The target was a PqqD family peptide modification chaperone from Paraliobacillus.

Target sequence: MINSQLTNQQMYIQSKDNVIHSNEQKQMVVNMDNGTCYDLGEIGQVIWEVLSMAATIDQIVTILTTEFEVTNEECRSIVEQFITELLATGLIETDQESR

Starting antibody Fv, with heavy chain (HC) and light chain (LC) each numbered sequentially: VH: QVQLVQSGAEVKKPGSSVKVSCKASGGTLSDFIISWVRQAPGQGLEWMGWIIPDLGVTNYAQKFQGRVIITADESSNTAYMELNSLKSEDTAVYYCAKGIDDDDDDDDYYSFEFFGIWGQGTMVTVSS VL: DIVLTQTPLSLPVSLGDQASISCRSSQSLFSVFMGNLLHWYLQKPGQSPKLLIYKASNRASGVPDRFSGSGSGTDFTLKISRVEAEDLGVYFCSQSLPGQPPTFGAGTKLELK

A model of the two together, with the target as the first chain:
């Protein structure tokens, strides 16, 4: 049965019709269809940019550990929570069309 | 300090429409997310929807989908909420609201608090 | 929709008492980058609500330090260390979790014994 938990093999991608809305030093993603907003922060913006193309959690973690000098375990925890939150908002989706 | 001033009380008949205005001063409307919240007599608060005026994007509560239209006019610095097909249960005080002015916080995040500053409220009474 | 359950619904006090109000959420209000998206408001009779506490524990501008908020996830508390006459009214919690419609608790009426 399909597990609601994240998996390392699952690919994730930005949903359609999202824009970045900026106000000086603050940025958020806004979905133009339903008005959902999410504050990315510095790390979240890097993850968001990676998800412009389909990516796995492992791929995201690899990029972040290269750029931010964090441990793999700490980084993975943050990425998993972020992906879970963005899935719940609908700002990202699983990339299952090629399967 | 931003202030929100709403239009005056209205008495309406069932089946008609009402359009409440919310004029901002001390700030530019397009910099805000403007929400509309209502409170029936003796009851709690109910979010109706919001607009992001800069983007023209609206988000409506499902209960009001199809009956509510939220708009913004940047030239008059005024937001509007129109509620159509009024019923007696729509009798309530209608508020516009926006988040707090977050100018003293050093972190890079929005507060994501949407009701920090409220208009004075507009009583709409629906009766035959 | 996210349900916020406030307890008690009515809280009789004497001036100078400590007061404590609970808000429980049907799901976690924690965001990894935005914190706990739970807020507290006071509505005095005939007035608009006013923000007291945002993101669980941050006092809004001009709010006296006798007001404090705490909690995380699903359980949140508002405390008033010494109730004054101006504190009487109805207290609401509200949540702003992204992707969900904002919702409010039913309110807690703080009133004199």
């Amino acid at each position: 049965m399909i597990n609601s938990q994240l998996t390392n093999q699952q690919m994730y991608i930005q949903s359609k019709d999202n824009v970045i809305h900026s106000n000086e030093q603050k940025q958020m993603v806004v979905n133009m269809d339903n008005g959902t907003c999410y504050d990315l922060g510095e790390i979240g913006q890097v993850i968001w940019e990676v998800l412009s193309m389909a990516a796995t959690i492992d791929q995201i973690v690899t990029i972040l550990t290269t750029e931010f000098e964090v441990t793999n375990e700490e980084c993975r925890s943050i990425v998993e929570q972020f992906i879970t939150e963005l899935l719940a908002t609908g700002l990202i989706e699983t990339d299952q069309e090629s399967r | 300090q931003v202030q929100l001033v709403q239009s005056g009380a209205e008495v309406k008949k069932p089946g008609s429409s009402v359009k409440v205005s919310c004029k901002a001063s001390g700030g530019t409307l397009s910099d805000f997310i403007i929400s509309w919240v209502r409170q029936a007599p003796g009851q709690g608060l109910e979010w109706m929807g919001w607009i992001i005026p800069d983007l023209g994007v609206t988000n409506y509560a499902q209960k009001f989908q199809g009956r509510v239209i939220i708009t913004a006019d940047e030239s008059s610095n005024t937001a509007y909420m129109e509620l159509n097909s009024l019923k007696s249960e729509d009798t309530a005080v209608y508020y516009c609201a926006k988040g707090i002015d977050d100018d003293d916080d050093d972190d890079d995040y929005y507060s994501f608090e949407f009701f920090g500053i409220w208009g004075q409220g507009t009583m709409v009474t629906v009766s035959s | 929709d996210i349900v916020l359950t406030q307890t008690p619904l009515s809280l009789p006090v004497s001036l100078g008492d400590q007061a404590s109000i609970s808000c429980r959420s049907s799901q976690s209000l924690f965001s990894v980058f935005m914190g706990n998206l739970l807020h507290w408001y006071l509505q005095k009779p005939g007035q608009s609500p006013k923000l007291l506490i945002y993101k669980a524990s941050n006092r809004a501008s001009g709010v006296p330090d006798r007001f404090s908020g705490s909690g995380s996830g699903t359980d949140f508390t508002l405390k008033i260390s010494r109730v004054e006459a101006e504190d009487l009214g109805v207290y609401f919690c509200s949540q702003s979790l992204p992707g969900q419609p904002p919702t409010f608790g039913a309110g807690t009426k703080l009133e004199l014994k």

All structures and binding outcomes described here were predicted by computation, and none was measured in an assay.

## Round 1

The first mutations were HC D54A/L55I/D108E. HC D54 had hydrogen-bonded to target H21, HC L55 had rested against target H21, V30 and M32, and HC D108 had grazed target K26 and D39.

With these adopted, the target was predicted to be held more weakly, and the starting design remained the running best. Alanine lost the hydrogen bond, while isoleucine and glutamate made only glancing contacts. A looser fit around target H21 was the likely cause.

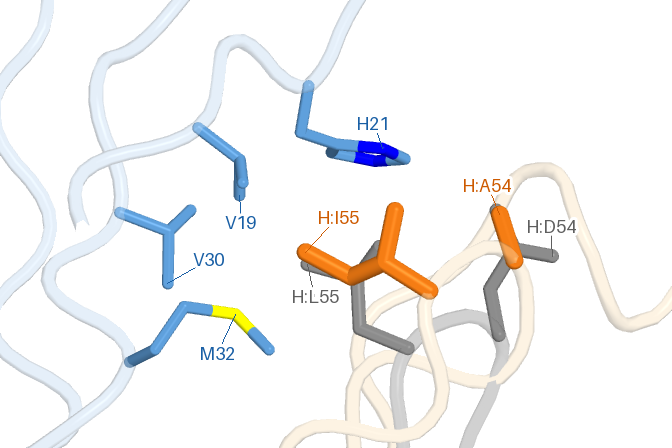
HC L55I/D54A near target V19, H21, V30 and M32, with old side chains gray, new ones orange and target residues blue. Here and below, any dashes link polar atoms that lie close in one sampled model; the text goes by what most predictions agree on, which may be fewer bonds.

## Round 2

HC F112Y was paired with LC M34Q. The phenylalanine had packed against target C37 and Y38, and the methionine against target Y38 and D39.

Predicted binding surpassed that of the running best, and both mutations were carried forward. Each new side chain hydrogen-bonded to the backbone of target D39, and the tyrosine lay against target Y38 and D39. Supplying polar partners to this backbone probably helped, although neither mutation could be credited separately.

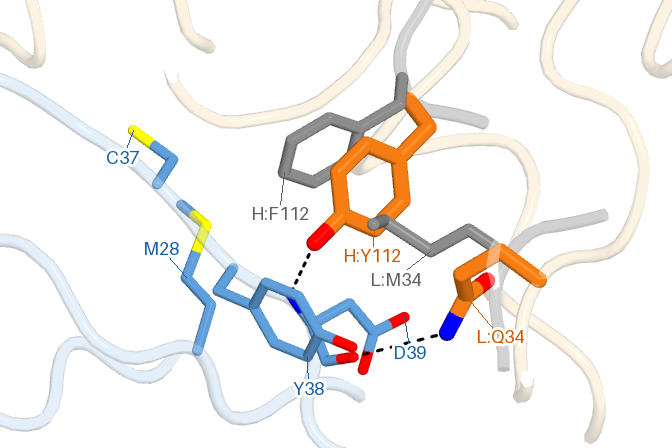
HC F112Y and LC M34Q beside target M28, C37, Y38 and D39.

## Round 3

Next came HC D31T/I52F. The aspartate had sat near the like charge of target E24, and the isoleucine had contacted target V30 and C37.

Modelling suggested little effect on recognition, and the pair was not kept. Threonine made no lasting contact, while phenylalanine covered target H21, M28 and V30. Relief of charge repulsion may have been offset by losses elsewhere, including HC Y112's contact with target Y38.

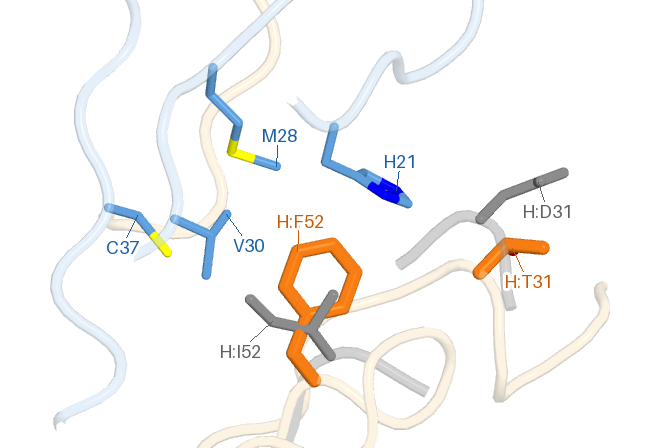
HC I52F/D31T with target H21, M28, V30 and C37.

## Round 4

HC N59L was combined with LC V32K/P98H. HC N59 had touched target G35, and LC P98 target Y38. LC V32 had nestled against target Q81 and F82, its backbone hydrogen-bonded to target E85.

Predicted affinity sank far below that of the running best, and the variant was dropped. No reliable bound arrangement emerged, so contacts could not explain the loss. A charged lysine may have been poorly tolerated beside target F82, but either other mutation could have contributed.

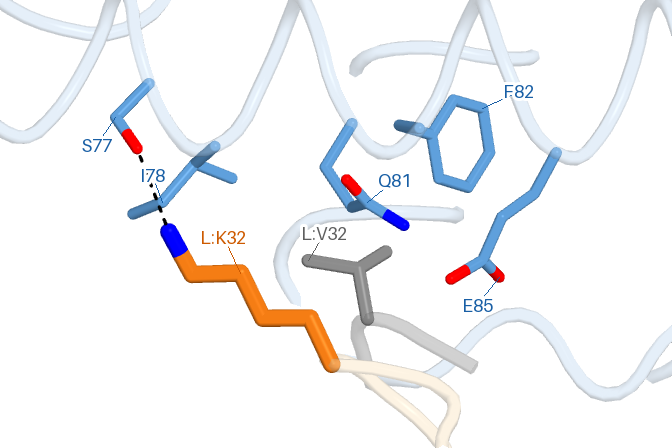
LC V32K with target S77, I78, Q81, F82 and E85.

## Round 5

HC D108S accompanied LC F33Y. The aspartate had only brushed target D39, whereas the phenylalanine had sat among target I43, G44, I78 and F82.

A weaker hold on the target was predicted, so neither was adopted. Serine grazed target K26, and tyrosine lay against target L40 and G41 instead of the ring's former partners. Its hydroxyl probably suited that nonpolar pocket poorly, since burying a polar group without a partner is costly.

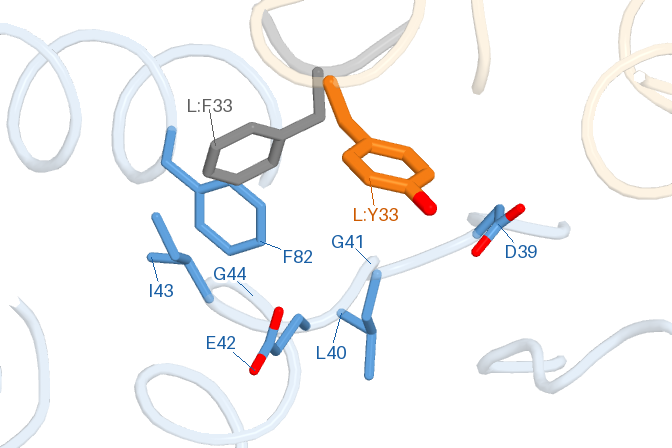
LC F33Y near target L40, G41, I43, G44 and F82.

## Round 6

This round joined HC L55V/Y109T to LC P98L. HC L55 had contacted target H21 and V30, HC Y109 had no persistent partner in the running best, and LC P98 had leaned on target Y38.

Computed binding trailed the running best by a wide margin, and the set was discarded. The complex could not be modelled with confidence. Shortening the leucine or removing proline's backbone constraint might have disturbed the fit, but the cause remained unresolved.

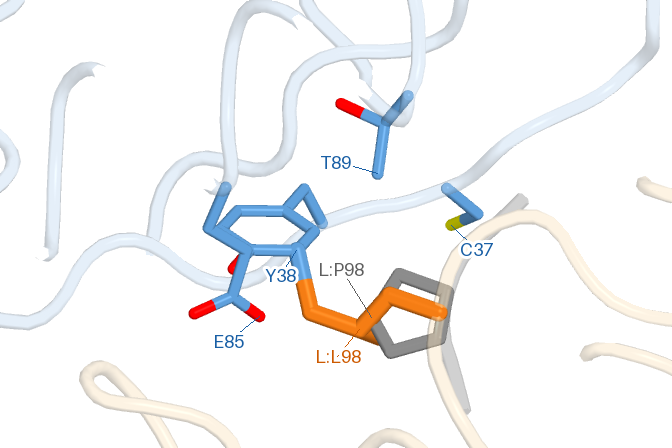
LC P98L with target C37, Y38, E85 and T89.

## Round 7

HC S111T was tried with LC Q34M/P98Q. HC S111 had skimmed target K26, LC Q34 had hydrogen-bonded to the target D39 backbone, and LC P98 had met target Y38.

The model suggested that these mutations hindered recognition, and none was retained. Threonine made only slight contacts, and methionine touched target D39 without a hydrogen bond. LC Q98 bonded to that backbone instead, but HC Y112 lost both its own bond there and its packing against target Y38. The new interaction apparently failed to repay those lost.

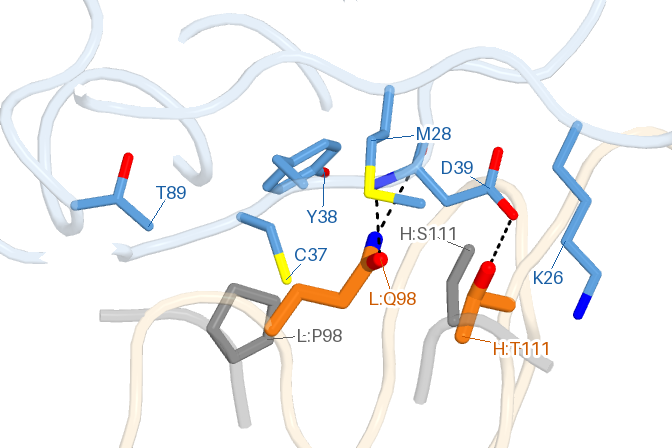
LC P98Q and HC S111T near target K26, Y38 and D39.

## Round 8

HC Y110K was coupled with LC F33Y. HC Y110 had rested on target K26, and LC F33 had occupied the pocket formed by target I43, G44, I78 and F82.

Expected affinity fell below that of the running best, which was left unchanged. Lysine found no stable partner, and the new tyrosine touched target L40 and F82. HC F32 gained contacts with target H21, S22 and N23. As in round 5, poorer filling of the pocket was a plausible cause, though LC F33Y was not tested alone.

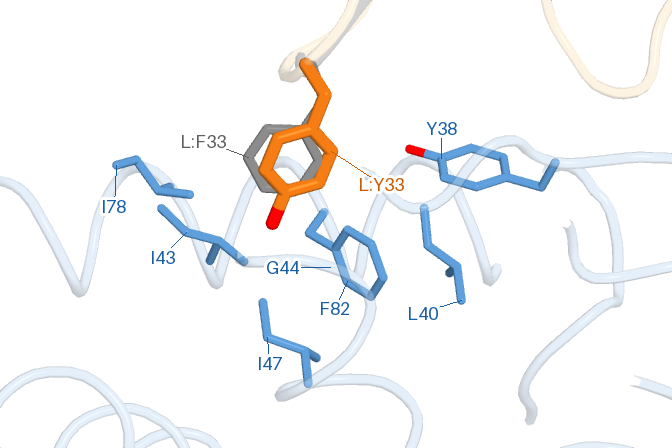
LC F33Y among target L40, I43, G44, I47, I78 and F82.

## Round 9

The mutations were HC D107E/Y110G. The aspartate had lightly touched target N23 and K26, and the tyrosine had packed against target K26.

With this pair, the target was predicted to be held more tightly, and the variant became the running best. Glutamate made no sustained contact, while the glycine backbone hydrogen-bonded to target K26. The loop may have settled differently with a flexible glycine, but the two effects were not separated.

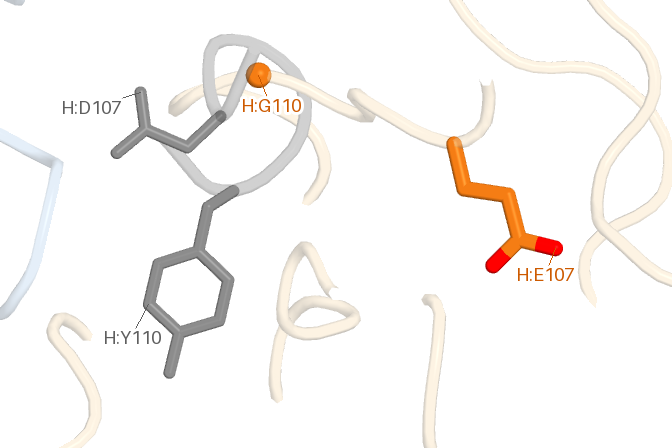
HC Y110G/D107E, with the previous binder laid onto the new pose and no target residue close enough to draw.

## Round 10

HC T28S/G110Y and LC P102I followed. Of the replaced residues, only HC G110 had steadily engaged the target, through its backbone bond to target K26.

Modelled binding exceeded that of the running best, and all three were carried forward. The restored tyrosine merely grazed target N23 and K26, and the other two made no lasting contact. Elsewhere, HC I33 gained packing against target M28, as did HC W50 and Y112 against target C37, though some contacts with target Y38 and D39 lapsed. The mutated residues' own contacts did not explain the gain, which may have reflected a shift in how the antibody sat.

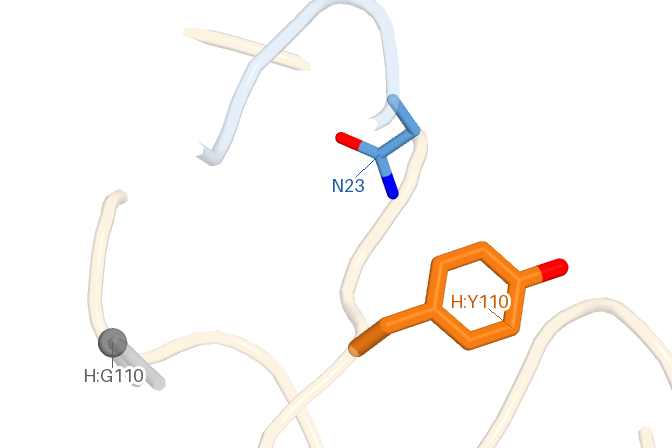
HC G110Y near target N23, with the previous binder laid onto the new pose.

## Round 11

HC D108L was paired with LC G99R. The aspartate had lacked a regular partner, and the glycine had brushed target T36 and T89.

The model indicated greatly impaired recognition, and both were set aside. Leucine remained unengaged, while arginine packed against target T89 and hydrogen-bonded to its backbone. However, LC Q34 lost its bond to target D39, and LC V32 its contact with target I78. Accommodating a bulky residue in place of glycine may have displaced these light-chain neighbours.

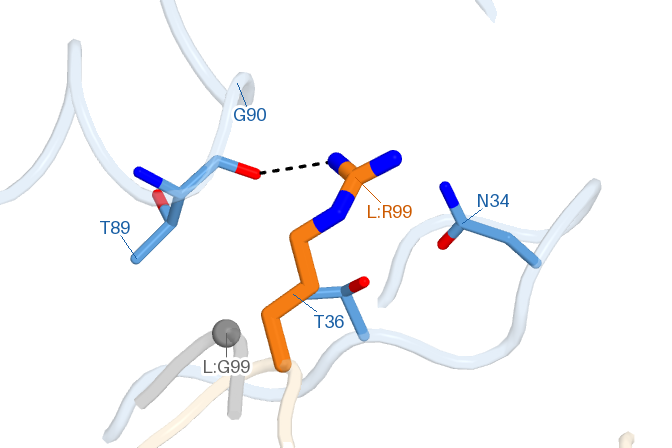
LC G99R with target N34, T36, T89 and G90.

## Round 12

In HC V57N/Y112F, the old valine had contacted target M32. The tyrosine had covered target M28 and C37 and hydrogen-bonded to the target D39 backbone.

Predicted affinity dropped below that of the running best, so the pair was not kept. Asparagine still touched target M32, and phenylalanine met target M28, C37 and Y38 without the hydrogen bond. HC W50 also lost its bond to the target G35 backbone. These losses, or a polar amide against methionine, could have been responsible.

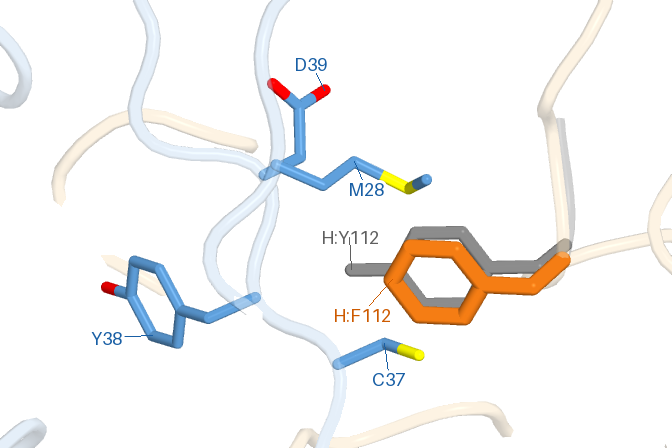
HC Y112F beside target M28, C37, Y38 and D39.

## Round 13

HC D101H/D106S/Y112R came next. HC D101 had no consistent contact, HC D106 had touched target Q25, and HC Y112 had engaged target M28, C37 and D39.

The target was expected to be held less tightly, and the running best stood. None of the new residues made a steady contact, and the bond from HC W50 to target G35 again disappeared. Loss of the aromatic ring's packing probably contributed.

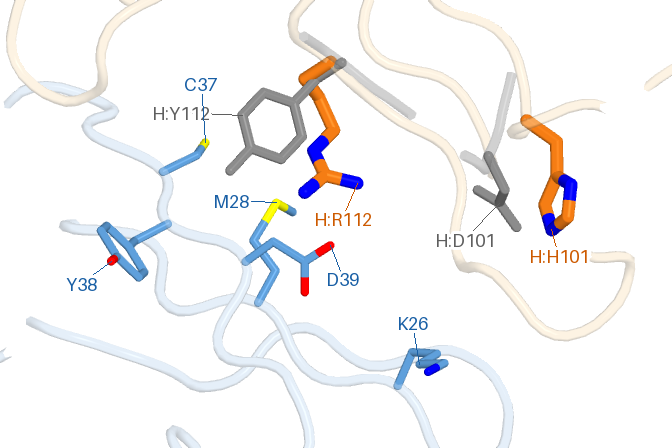
HC Y112R/D101H with target K26, M28, C37, Y38 and D39.

## Round 14

HC S28T/Y112S was combined with LC L37Q. Only the tyrosine had made persistent contacts, with target M28, C37 and D39.

Computed binding lagged behind that of the running best, and the mutations were dropped. None of the replacements held a contact, and HC W50 lost its bond to target G35. Serine was presumably too short to replace the ring, despite also bearing a hydroxyl.

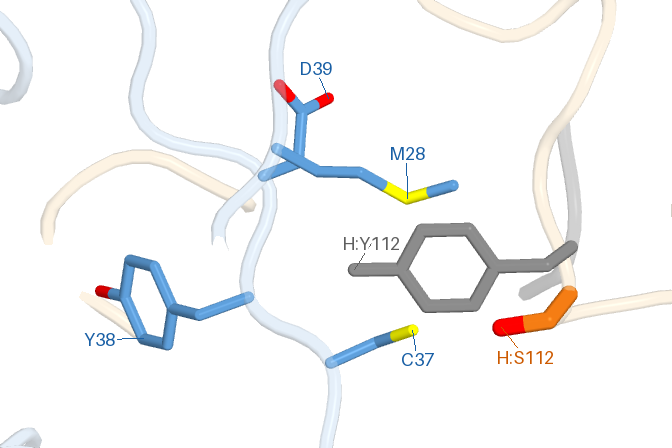
HC Y112S near target M28, C37, Y38 and D39.

## Round 15

This round introduced HC D54T/Y112F. The aspartate had lain against target H21, while the tyrosine had packed against target M28 and C37 and bonded to target D39.

Modelling suggested essentially unchanged recognition, and the running best was retained. Threonine only skimmed target H21, and phenylalanine preserved the ring's packing without the hydrogen bond. The ring thus seemed more important than its hydroxyl, casting suspicion on HC V57N in round 12, unless HC D54T compensated here.

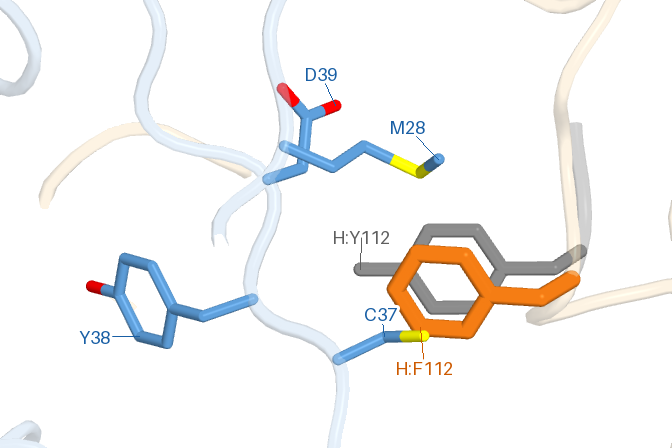
HC Y112F with target M28, C37, Y38 and D39.

## Round 16

HC T58L/D102Q was tried with LC F30R. HC T58 had grazed target N34 and G35, HC D102 had no stable partner, and LC F30 had brushed target Q81 and E85.

Predicted affinity stayed about level with the running best, and the set was not adopted. The leucine's backbone hydrogen-bonded to that of target G35, arginine bonded to target Q81, and glutamine remained unengaged. The new bonds may have done little more than replace bonds to water.

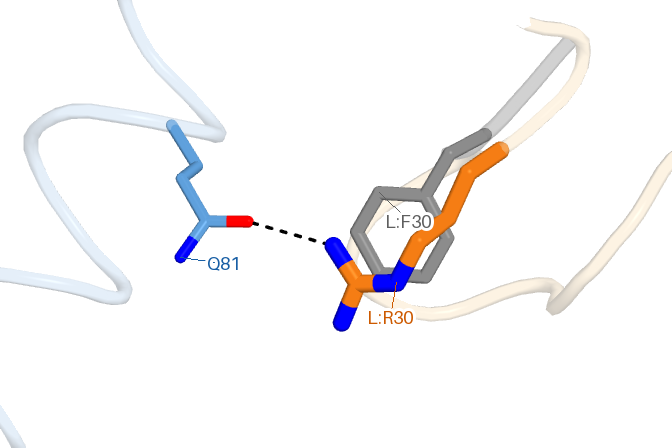
LC F30R beside target Q81.

## The resulting design

The overall best arose in round 10 and was predicted to bind far better than the start, with a confidently modelled interface. It carried HC T28S/D107E/F112Y and LC M34Q/P102I.

Final sequences: VH: QVQLVQSGAEVKKPGSSVKVSCKASGGSLSDFIISWVRQAPGQGLEWMGWIIPDLGVTNYAQKFQGRVIITADESSNTAYMELNSLKSEDTAVYYCAKGIDDDDDDEDYYSYEFFGIWGQGTMVTVSS VL: DIVLTQTPLSLPVSLGDQASISCRSSQSLFSVFQGNLLHWYLQKPGQSPKLLIYKASNRASGVPDRFSGSGSGTDFTLKISRVEAEDLGVYFCSQSLPGQPITFGAGTKLELK

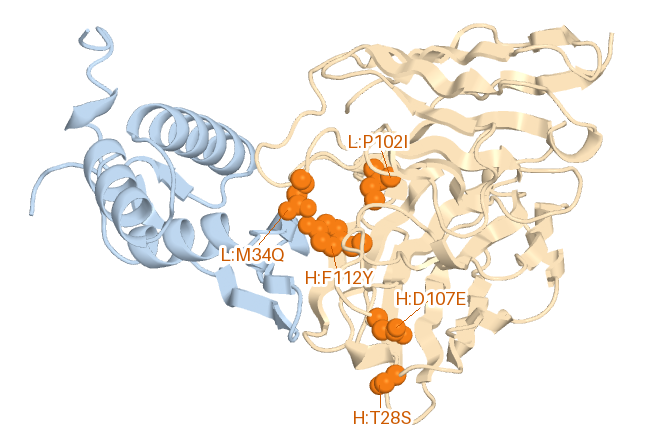
The final complex, with the target pale blue, the binder pale orange and side chains that differ from the start as orange spheres.

The predictions favored a nonpolar anchor on the target's helices: LC F33 among target I43, G44, I47, I78 and F82, with LC V32 alongside and LC S31 hydrogen-bonding to target E85. On the strands they favored an aromatic ring at HC 112 over target M28 and C37, a polar partner such as LC Q34 for the target D39 backbone, and LC P98 against target Y38. Hydrophobic HC I33, I52, L55 and V57 covered target H21, M28, V30 and M32, while HC W50 and N59 bonded to the target G35 backbone.

Because mutations came in groups, the cautions were inferences. The predictions disfavored variants with tyrosine at LC 33, arginine or serine at HC 112, replacements of HC L55 or LC P98, lysine at LC 32, asparagine at HC 57 or arginine at LC 99. New hydrogen bonds brought no predicted benefit when they came at the expense of LC Q34's bond to target D39.